Client: The target is a DUF2283 domain-containing protein from bacteria, a family whose name marks its function as unknown. The binder is an antibody Fv, a heavy and a light variable domain. I prefix their residues H: and L:, and number each chain straight through from its first residue.
Target sequence: MRLLYDEHGDVLDVFFTEHESEVAKAGYELRKGIVLYLTAKMLPAQLTLVNYHRLTQLPAIHFDELAAHSGQIRKKLLRVVSTPPLSAILRIDPKTNYGHIMSPALLDVCVA
Starting antibody: VH: EVQLVESGGGLVQPGKSLKLSCEASGFTISSYDMHWVRQAPGRGLESVAYISSGSSTIKYADAVKGRFTVSRDNAKNLLFLQMNILKSEDTAMYYCARDQRSLDYWGQGTMVTVSS VL: DIQMTQSPSSLPASLGDRVTINCQASQDIFYRVNWYQQKPGKAPKLLIYYISILKDGVPSRFSGSGSGRDSSFTISSLESEDIGSYYCQQSLQLPATFGPGTKLEIK

Folding the sequences together gives this model.
Amino acid sequence: MRLLYDEHGDVLDVFFTEHESEVAKAGYELRKGIVLYLTAKMLPAQLTLVNYHRLTQLPAIHFDELAAHSGQIRKKLLRVVSTPPLSAILRIDPKTNYGHIMSPALLDVCVA
Amino acid sequence: EVQLVESGGGLVQPGKSLKLSCEASGFTISSYDMHWVRQAPGRGLESVAYISSGSSTIKYADAVKGRFTVSRDNAKNLLFLQMNILKSEDTAMYYCARDQRSLDYWGQGTMVTVSS
Amino acid sequence: DIQMTQSPSSLPASLGDRVTINCQASQDIFYRVNWYQQKPGKAPKLLIYYISILKDGVPSRFSGSGSGRDSSFTISSLESEDIGSYYCQQSLQLPATFGPGTKLEIK
């Protein structure tokens, strides 16, 4: 897992190393400013957080675009976000679709 | 300062080969994905080739697939485009560009003219 | 491949005008839209990335907005140095694809 933070734009990109050779096939916005990119096999390729610092300051984040999905797509997205590596970064309650961003300590290492 | 300098363009006959180089300075290309983008005279921008920072992912435009090969020498800060079986429609200014979320720095380009 | 369209193709404008260029993708591209300026005889130059983030050193008269498939680029008050062509570009999928361009001219 590789982190790339753009301090000027306040954008955090997270790249998952086992899928680095594949560009994401599809993106899924989980909410405004949080986009999960998946490979053709529905494996995590990249996570992008726009306005990252602002998002980490919120006591709770509503993942309303994730909540709007249904059926098989929603089931797959929930599986991805609830298992490693995504579960180390995002914690989302699948019943309420509220959550928060984890692991600010990883950013302290990468920003330095 | 970040700079990219393309070289190797020129006038060539159809069916011949040409190799373009791009020299980077002010940054280490090993940390960046790189692109070749071309522009025919009076026309818009067209992606030609992409190579990831570790060379594990390479993509070509359909029009050049099988004829062009992108490569990089990260130790020397160089990007290359080997162009084989050139056609008149390959006539264009060729730019190299650095990719970090966007094509944030471009070279000034090198002109390739394919004419009999 | 994701197709990008752009309107207008040619834009005559007067100094001081507010100028807007529109771009549309063939599918949702989220924040993966960038805008480039190309002056005649020069290489393209990045102005805006991720829809609305100005590259460092780009004047504040430039701005971008958008959602889903649609994005727009605005110059709040046109200056003579802004003459040239403007391209939108998607960076969601390879190959990266560009809009056909908008030629901005002083009338």
What does the site look like?

Consultant: It is a patch of strands edged by loops. Target Leu4, Val11, Val35 and Val50 offer greasy surface, target Tyr37 an aromatic ring, and target Asp6, Asp13, Glu20, Glu22 and Glu29 negative charge. Target Lys25 is a lone positive spot, and exposed backbone offers further hydrogen bonds. Treat everything I say about binding as plausible but only predicted: the structures and the outcomes are all computed, and nothing has been measured.

Client: L:Tyr49, a framework residue, hydrogen-bonds to target Asp6 and packs against it. Suppose L:Tyr49His were introduced into the binder. What would happen to its binding?

Consultant: It would probably weaken, so the parent sequence stays. The model cannot place the histidine reliably, so the new contacts explain little. The likely cost is the tyrosine's hold on target Asp6.

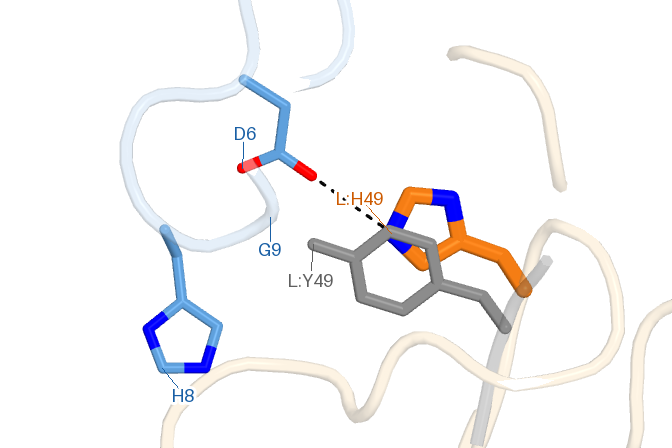
L:Tyr49His near target Asp6, His8 and Gly9, with the old side chain gray, the new one orange and the target's residues blue. Here and below, any dashes link polar atoms that lie close in one sampled model; only those that persist from model to model count as bonds in the text.

Client: Next, a pair. H:Ser56, in CDR-H2, only grazes target Glu20 and Ser21; L:Leu54, in CDR-L2, hydrogen-bonds to target His8 through its own backbone. Does the H:Ser56Asn + L:Leu54Met mutant bind the target more tightly than the parent sequence does?

Consultant: No, just as tightly, by prediction, and the parent is kept. H:Asn56 merely brushes target His19, while L:Met54 keeps the bond to target His8. That bond comes from the backbone, so it probably depends little on which side chain is there.

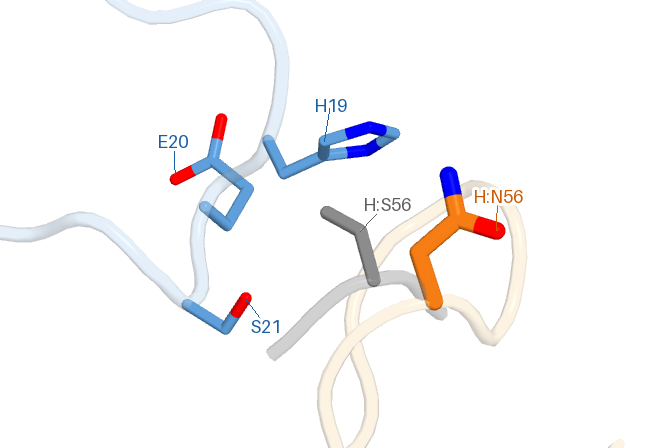
H:Ser56Asn beside target His19, Glu20 and Ser21.

Client: L:Leu94, in CDR-L3, packs on target Val23. Can the L:Leu94Trp mutant out-bind the parent sequence?

Consultant: No, it is predicted to tie, and the parent stays. The tryptophan finds no steady contact, and L:Arg32 stops packing on target Tyr37, but H:Ser56 gains a hydrogen bond to target His19. These shifts may offset one another.

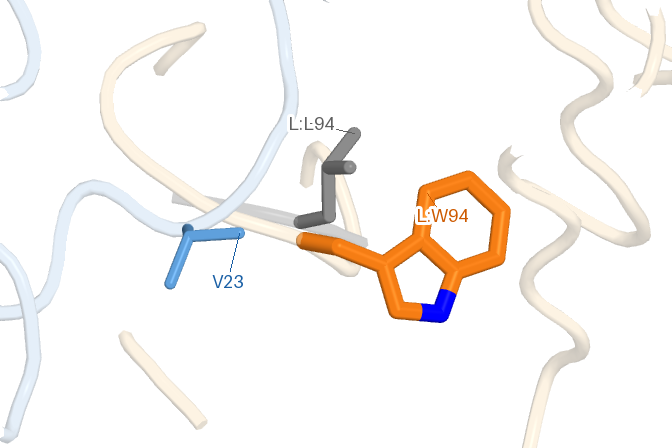
L:Leu94Trp and target Val23.

Client: Another pair, then. H:Asp99, in CDR-H3, has no steady contact with the target. L:Gln93, in CDR-L3, hydrogen-bonds to the backbone of target Lys25. Estimate whether H:Asp99Asn + L:Gln93Arg improves, impairs or maintains binding.

Consultant: It likely improves binding, and the double mutant becomes the parent. H:Asn99 still touches nothing steadily. L:Arg93 bonds to the backbone of both target Ala24 and Lys25 and packs on Lys25, perhaps because it is longer. The two substitutions came together, so the gain cannot be assigned to either.

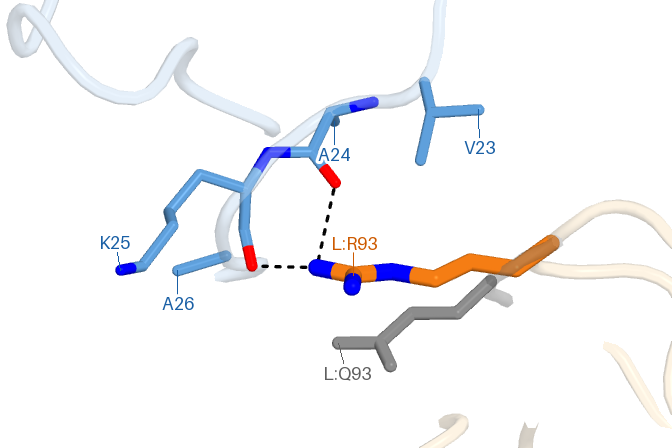
L:Gln93Arg near target Val23, Ala24, Lys25 and Ala26.

Client: In that parent, L:Arg32 of CDR-L1 hydrogen-bonds to target Gln46. Does L:Arg32Lys compromise binding relative to the parent sequence?

Consultant: No, it is a predicted improvement, and it is carried forward. L:Lys32 keeps the bond to target Gln46 and also packs on target Tyr37. A slimmer side chain with the same positive charge may simply fit better here.

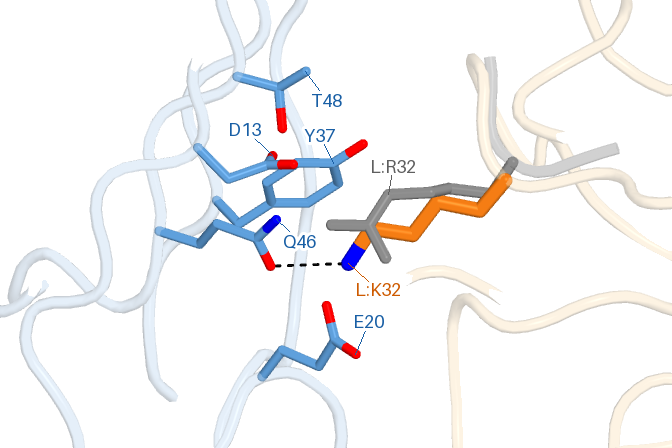
L:Arg32Lys near target Asp13, Glu20, Tyr37, Gln46 and Thr48.

Client: H:Asp33, in CDR-H1, sits close to target Glu20, negative facing negative. L:Leu92, in CDR-L3, packs on target Tyr37. Suppose H:Asp33Glu + L:Leu92Phe were introduced into the binder. What would happen to its binding?

Consultant: It would likely improve, and this pair joins the parent. H:Glu33 is still near target Glu20, but it now hydrogen-bonds to the backbone of target Glu20 and Ser21 and to the Ser21 side chain. L:Phe92 packs on target Ala24 and Lys25 instead of Tyr37. The longer acid's extra reach may help, though the pair alone cannot show which substitution matters.

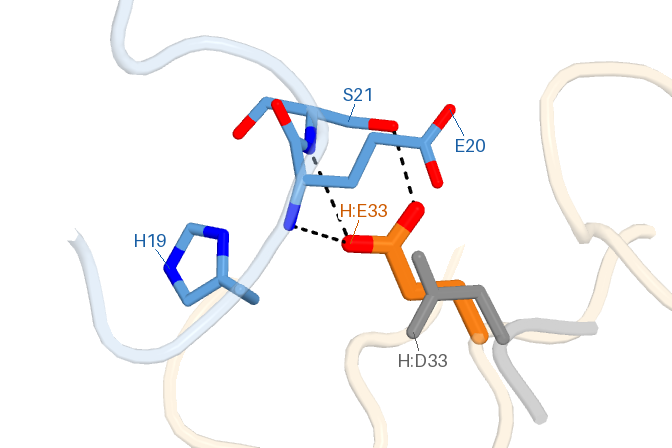
H:Asp33Glu beside target His19, Glu20 and Ser21.

Client: H:Arg101, in CDR-H3, does a lot: a salt bridge with target Asp13, side-chain hydrogen bonds to the backbone of target Leu4 and Val11, packing on Leu4, and a bond from its own backbone to target Glu20. Does the H:Arg101His mutant bind more tightly than the parent sequence?

Consultant: No, far less tightly, by prediction; the parent stands. H:His101 packs on target Leu4, Asp6 and Asp13 and hydrogen-bonds to Asp13, but the bonds to the backbone of Leu4 and Val11 disappear. Histidine is shorter and more weakly basic, which probably makes it a poor stand-in.

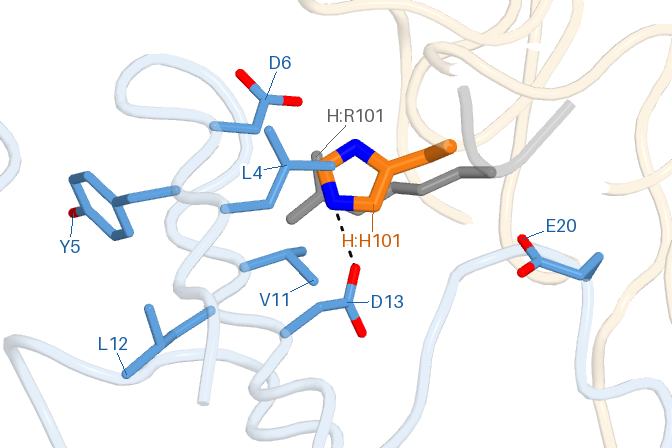
H:Arg101His among target Leu4, Asp6, Val11, Asp13 and Glu20.

Client: H:Gln100, also in CDR-H3, packs on target Leu4, while L:Arg93 now lies near the like-charged target Lys25. Can the H:Gln100Thr + L:Arg93Tyr mutant out-bind the parent sequence?

Consultant: No, it is predicted to fall far short, and the parent is unchanged. H:Thr100 just brushes target Glu20, and L:Tyr93 makes only glancing contact with target Ser21, Ala24 and Lys25. H:Glu33 also loses its hydrogen bonds. Threonine may be too short to reach Leu4, but the pair leaves the blame shared.

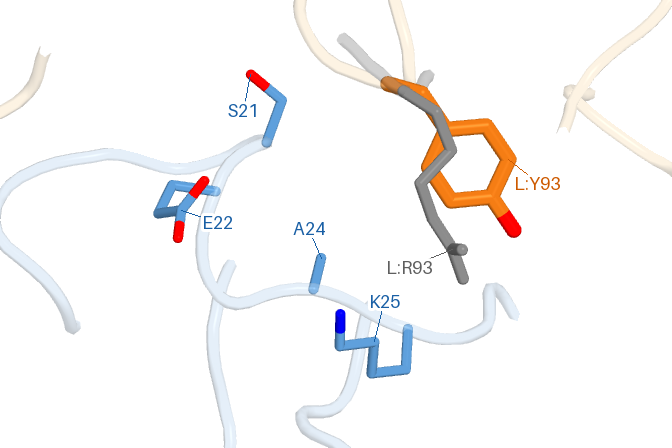
L:Arg93Tyr near target Ser21, Glu22, Ala24 and Lys25.

Client: Then take H:Gln100 alone, still packed on target Leu4. Estimate whether H:Gln100Asp improves, impairs or maintains binding.

Consultant: It likely impairs binding, and severely, so the parent stays. H:Asp100 hardly meets target Leu4, and H:Arg101 loses its backbone bond to target Glu20. A short, charged side chain is probably a poor partner for greasy Leu4.

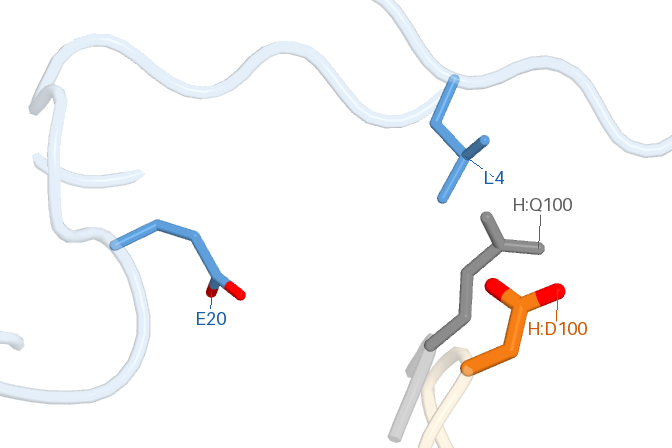
H:Gln100Asp near target Leu4 and Glu20.

Client: L:Phe92 packs on target Ala24 and Lys25. Does L:Phe92Tyr compromise binding relative to the parent sequence?

Consultant: Yes, the predicted loss is large, and the phenylalanine is kept. L:Tyr92 hydrogen-bonds to the backbone of target Gly27 and packs on target Tyr37, but it leaves Ala24 and Lys25. The added hydroxyl probably makes the ring less suited to its old place, and the new bond does not make up for that.

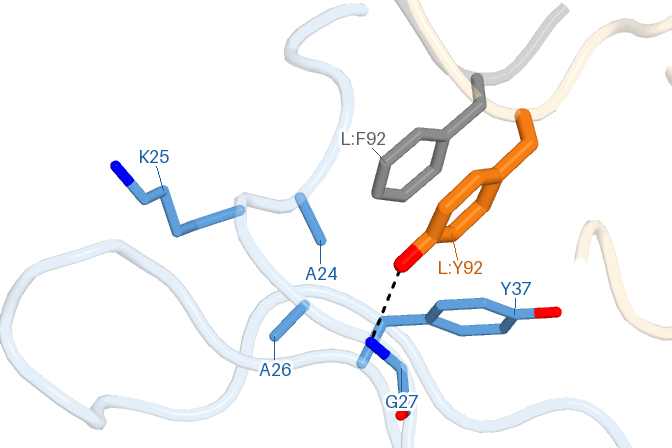
L:Phe92Tyr near target Ala24, Lys25, Ala26, Gly27 and Tyr37.

Client: Back to L:Tyr49, which still hydrogen-bonds to target Asp6. Suppose L:Tyr49Gly were introduced. What would happen to binding?

Consultant: It would probably weaken greatly, and the parent remains. Glycine has no side chain to offer, so the bond to target Asp6 goes. H:Arg101 forms a salt bridge with Asp6, yet H:Glu33 loses its hydrogen bonds. The missing tyrosine is the likeliest cause.

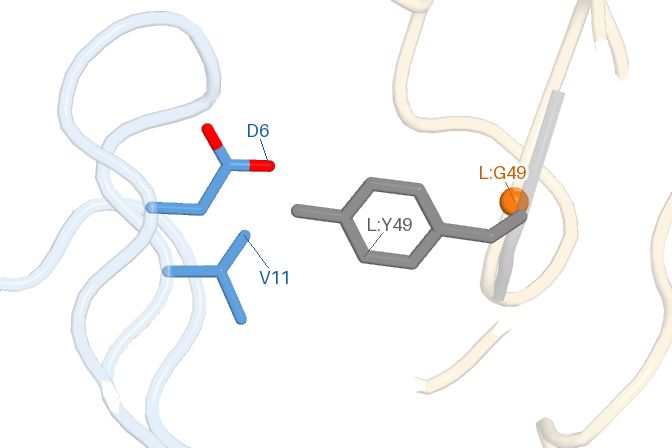
L:Tyr49Gly near target Asp6 and Val11.

Client: L:Lys32 packs on target Tyr37 and hydrogen-bonds to target Gln46. Does the L:Lys32Tyr mutant bind more tightly than the parent sequence?

Consultant: No, much less tightly, by prediction, so lysine stays. The tyrosine has no reliable modelled position, so contacts cannot explain the drop. Losing the positive charge is one possible reason.

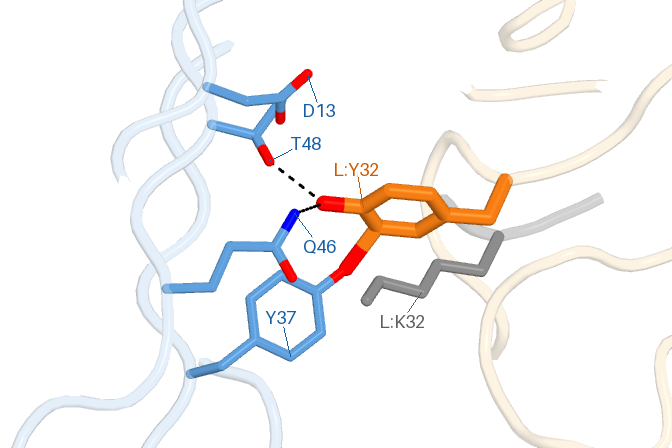
L:Lys32Tyr near target Asp13, Tyr37, Gln46 and Thr48.

Client: L:Tyr50, in CDR-L2, packs on target Val11, Asp13 and Thr48 and hydrogen-bonds to Asp13 and Gln46. Can the L:Tyr50Trp mutant out-bind the parent sequence?

Consultant: No, it is expected to fall far short, and the parent holds. L:Trp50 still packs on target Asp13 and Thr48, but both hydrogen bonds and the Val11 contact are gone. Tryptophan is bulkier and lacks tyrosine's hydroxyl, which probably accounts for much of this.

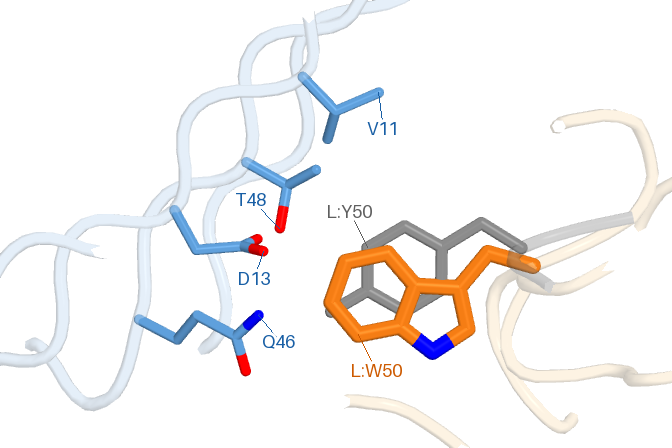
L:Tyr50Trp near target Val11, Asp13, Gln46 and Thr48.

Client: H:Tyr50, in CDR-H2, packs on target Ser21, and H:Arg101 keeps the contacts described earlier. Estimate whether H:Tyr50Gly + H:Arg101Lys improves, impairs or maintains binding.

Consultant: It likely impairs binding badly, and neither substitution is kept. H:Gly50 touches nothing steadily. H:Lys101 retains the salt bridge with target Asp13 but loses the bonds to the backbone of Leu4 and Val11. Charge alone may not replace arginine, though the loss of H:Tyr50 could be contributing.

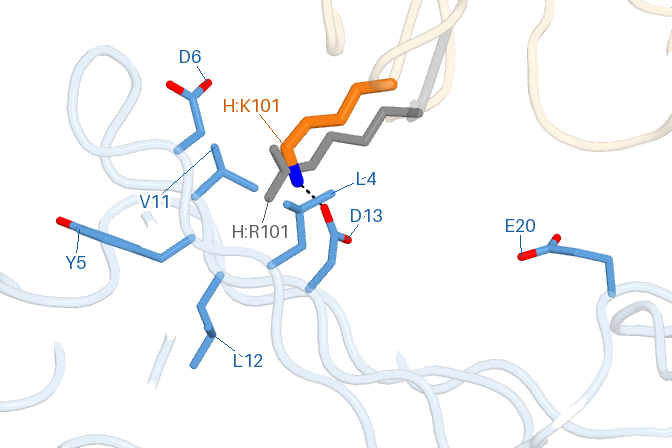
H:Arg101Lys among target Leu4, Asp6, Val11, Asp13 and Glu20.

Client: L:Phe92 again, with its packing on target Ala24 and Lys25. Does L:Phe92Ser compromise binding relative to the parent sequence?

Consultant: Yes, a plain predicted loss, and the parent stays. L:Ser92 scarcely reaches target Tyr37. A small polar side chain probably cannot replace the ring's packing.

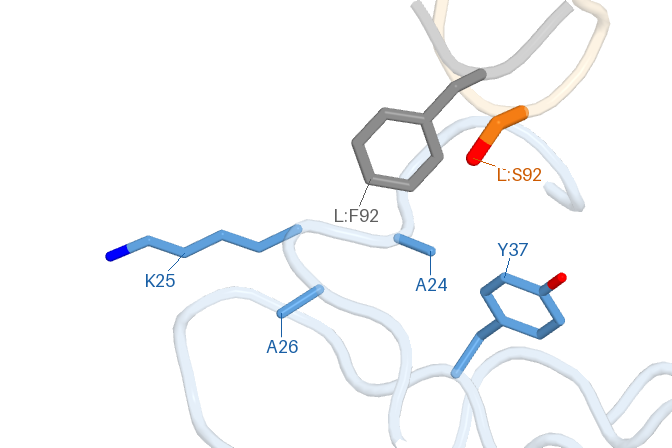
L:Phe92Ser near target Ala24, Lys25, Ala26 and Tyr37.

Client: L:Phe30, in CDR-L1, packs on target Ala26, Gly27 and Tyr37; L:Ile53, in CDR-L2, packs on target Val11 and Val50. Suppose L:Phe30Ser + L:Ile53Val were introduced. What would happen to binding?

Consultant: Probably little change at all, so the parent is retained. L:Ser30 hydrogen-bonds to the backbone of target Gly27 and still packs on Tyr37, and L:Val53 packs on target Gly9 and Val11. The new polar contact may offset the lost packing, though H:Glu33 also loses its backbone bonds without a predicted penalty.

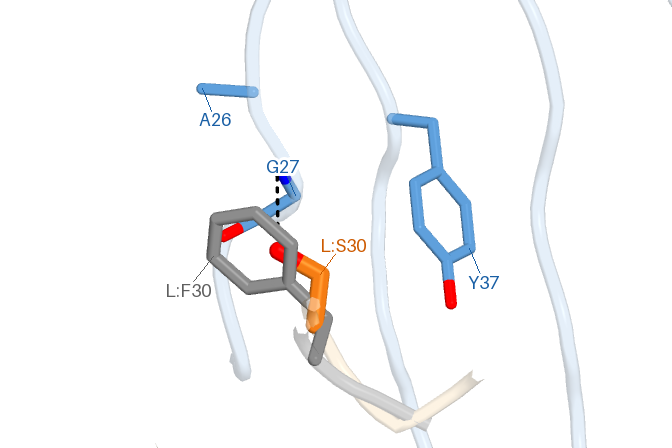
L:Phe30Ser near target Ala26, Gly27 and Tyr37.

Client: L:Val33, in CDR-L1, has no steady contact with the target. Does the L:Val33Leu mutant bind more tightly than the parent sequence?

Consultant: Yes, more tightly, by prediction, and it becomes the new parent. L:Leu33 does not touch the target either. Nearby, L:Phe30 gains a backbone hydrogen bond to target Tyr37, and L:Arg93 packs on target Glu22. The larger greasy side chain may support the loop from behind, but the contacts do not prove it.

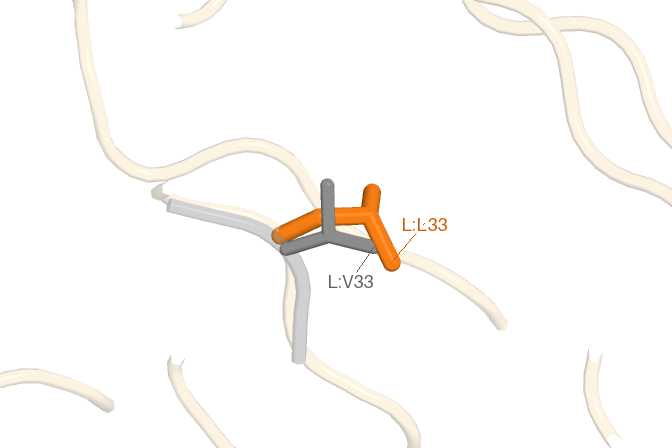
L:Val33Leu, with no target residue close enough to be drawn.

Client: So which design finishes best?

Consultant: That last mutant, predicted to bind far better than the starting antibody. It carries H:Asp33Glu, H:Asp99Asn, L:Arg32Lys, L:Val33Leu, L:Leu92Phe and L:Gln93Arg.
Final antibody: VH: EVQLVESGGGLVQPGKSLKLSCEASGFTISSYEMHWVRQAPGRGLESVAYISSGSSTIKYADAVKGRFTVSRDNAKNLLFLQMNILKSEDTAMYYCARNQRSLDYWGQGTMVTVSS VL: DIQMTQSPSSLPASLGDRVTINCQASQDIFYKLNWYQQKPGKAPKLLIYYISILKDGVPSRFSGSGSGRDSSFTISSLESEDIGSYYCQQSFRLPATFGPGTKLEIK

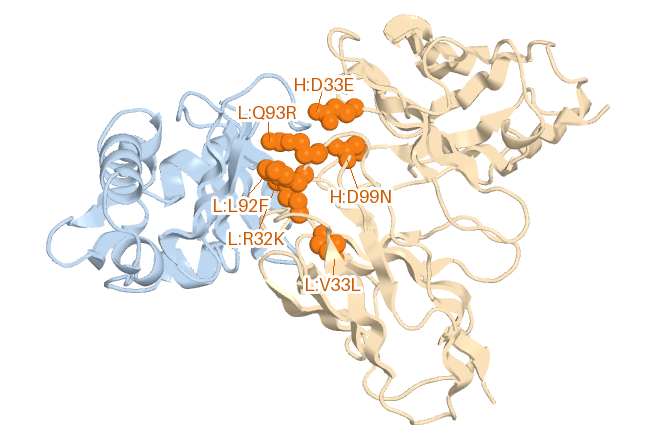
The whole final complex, target pale blue and binder pale orange, with the side chains that differ from the start as orange spheres.

Client: What does this target want from a binder?

Consultant: The predictions favor arginine at H:101, where it pairs with target Asp13 and reaches the backbone of Leu4 and Val11. Histidine fails there, and lysine fails in company with H:Tyr50Gly. At H:100 they favor glutamine, long enough to cover target Leu4; avoid aspartate, and be wary of threonine, tested only in a pair.

On the light chain, keep tyrosine at L:49 for target Asp6 and at L:50 for target Asp13 and Gln46. At L:32, a slim positive side chain suits target Tyr37 and Gln46: lysine beats arginine, and tyrosine does badly. At L:92, a purely greasy ring suits target Ala24 and Lys25 better than tyrosine or serine.

Glutamate at H:33 and arginine at L:93 look useful for reaching exposed backbone, but each arrived with a partner, so their separate worth is unsettled. L:94 tolerates change, as do the pairs tried at H:56 with L:54 and at L:30 with L:53. Finally, L:33 suggests that a residue behind the interface can matter too. Above all, avoid trading a side chain that both packs and hydrogen-bonds for one that does only half the job.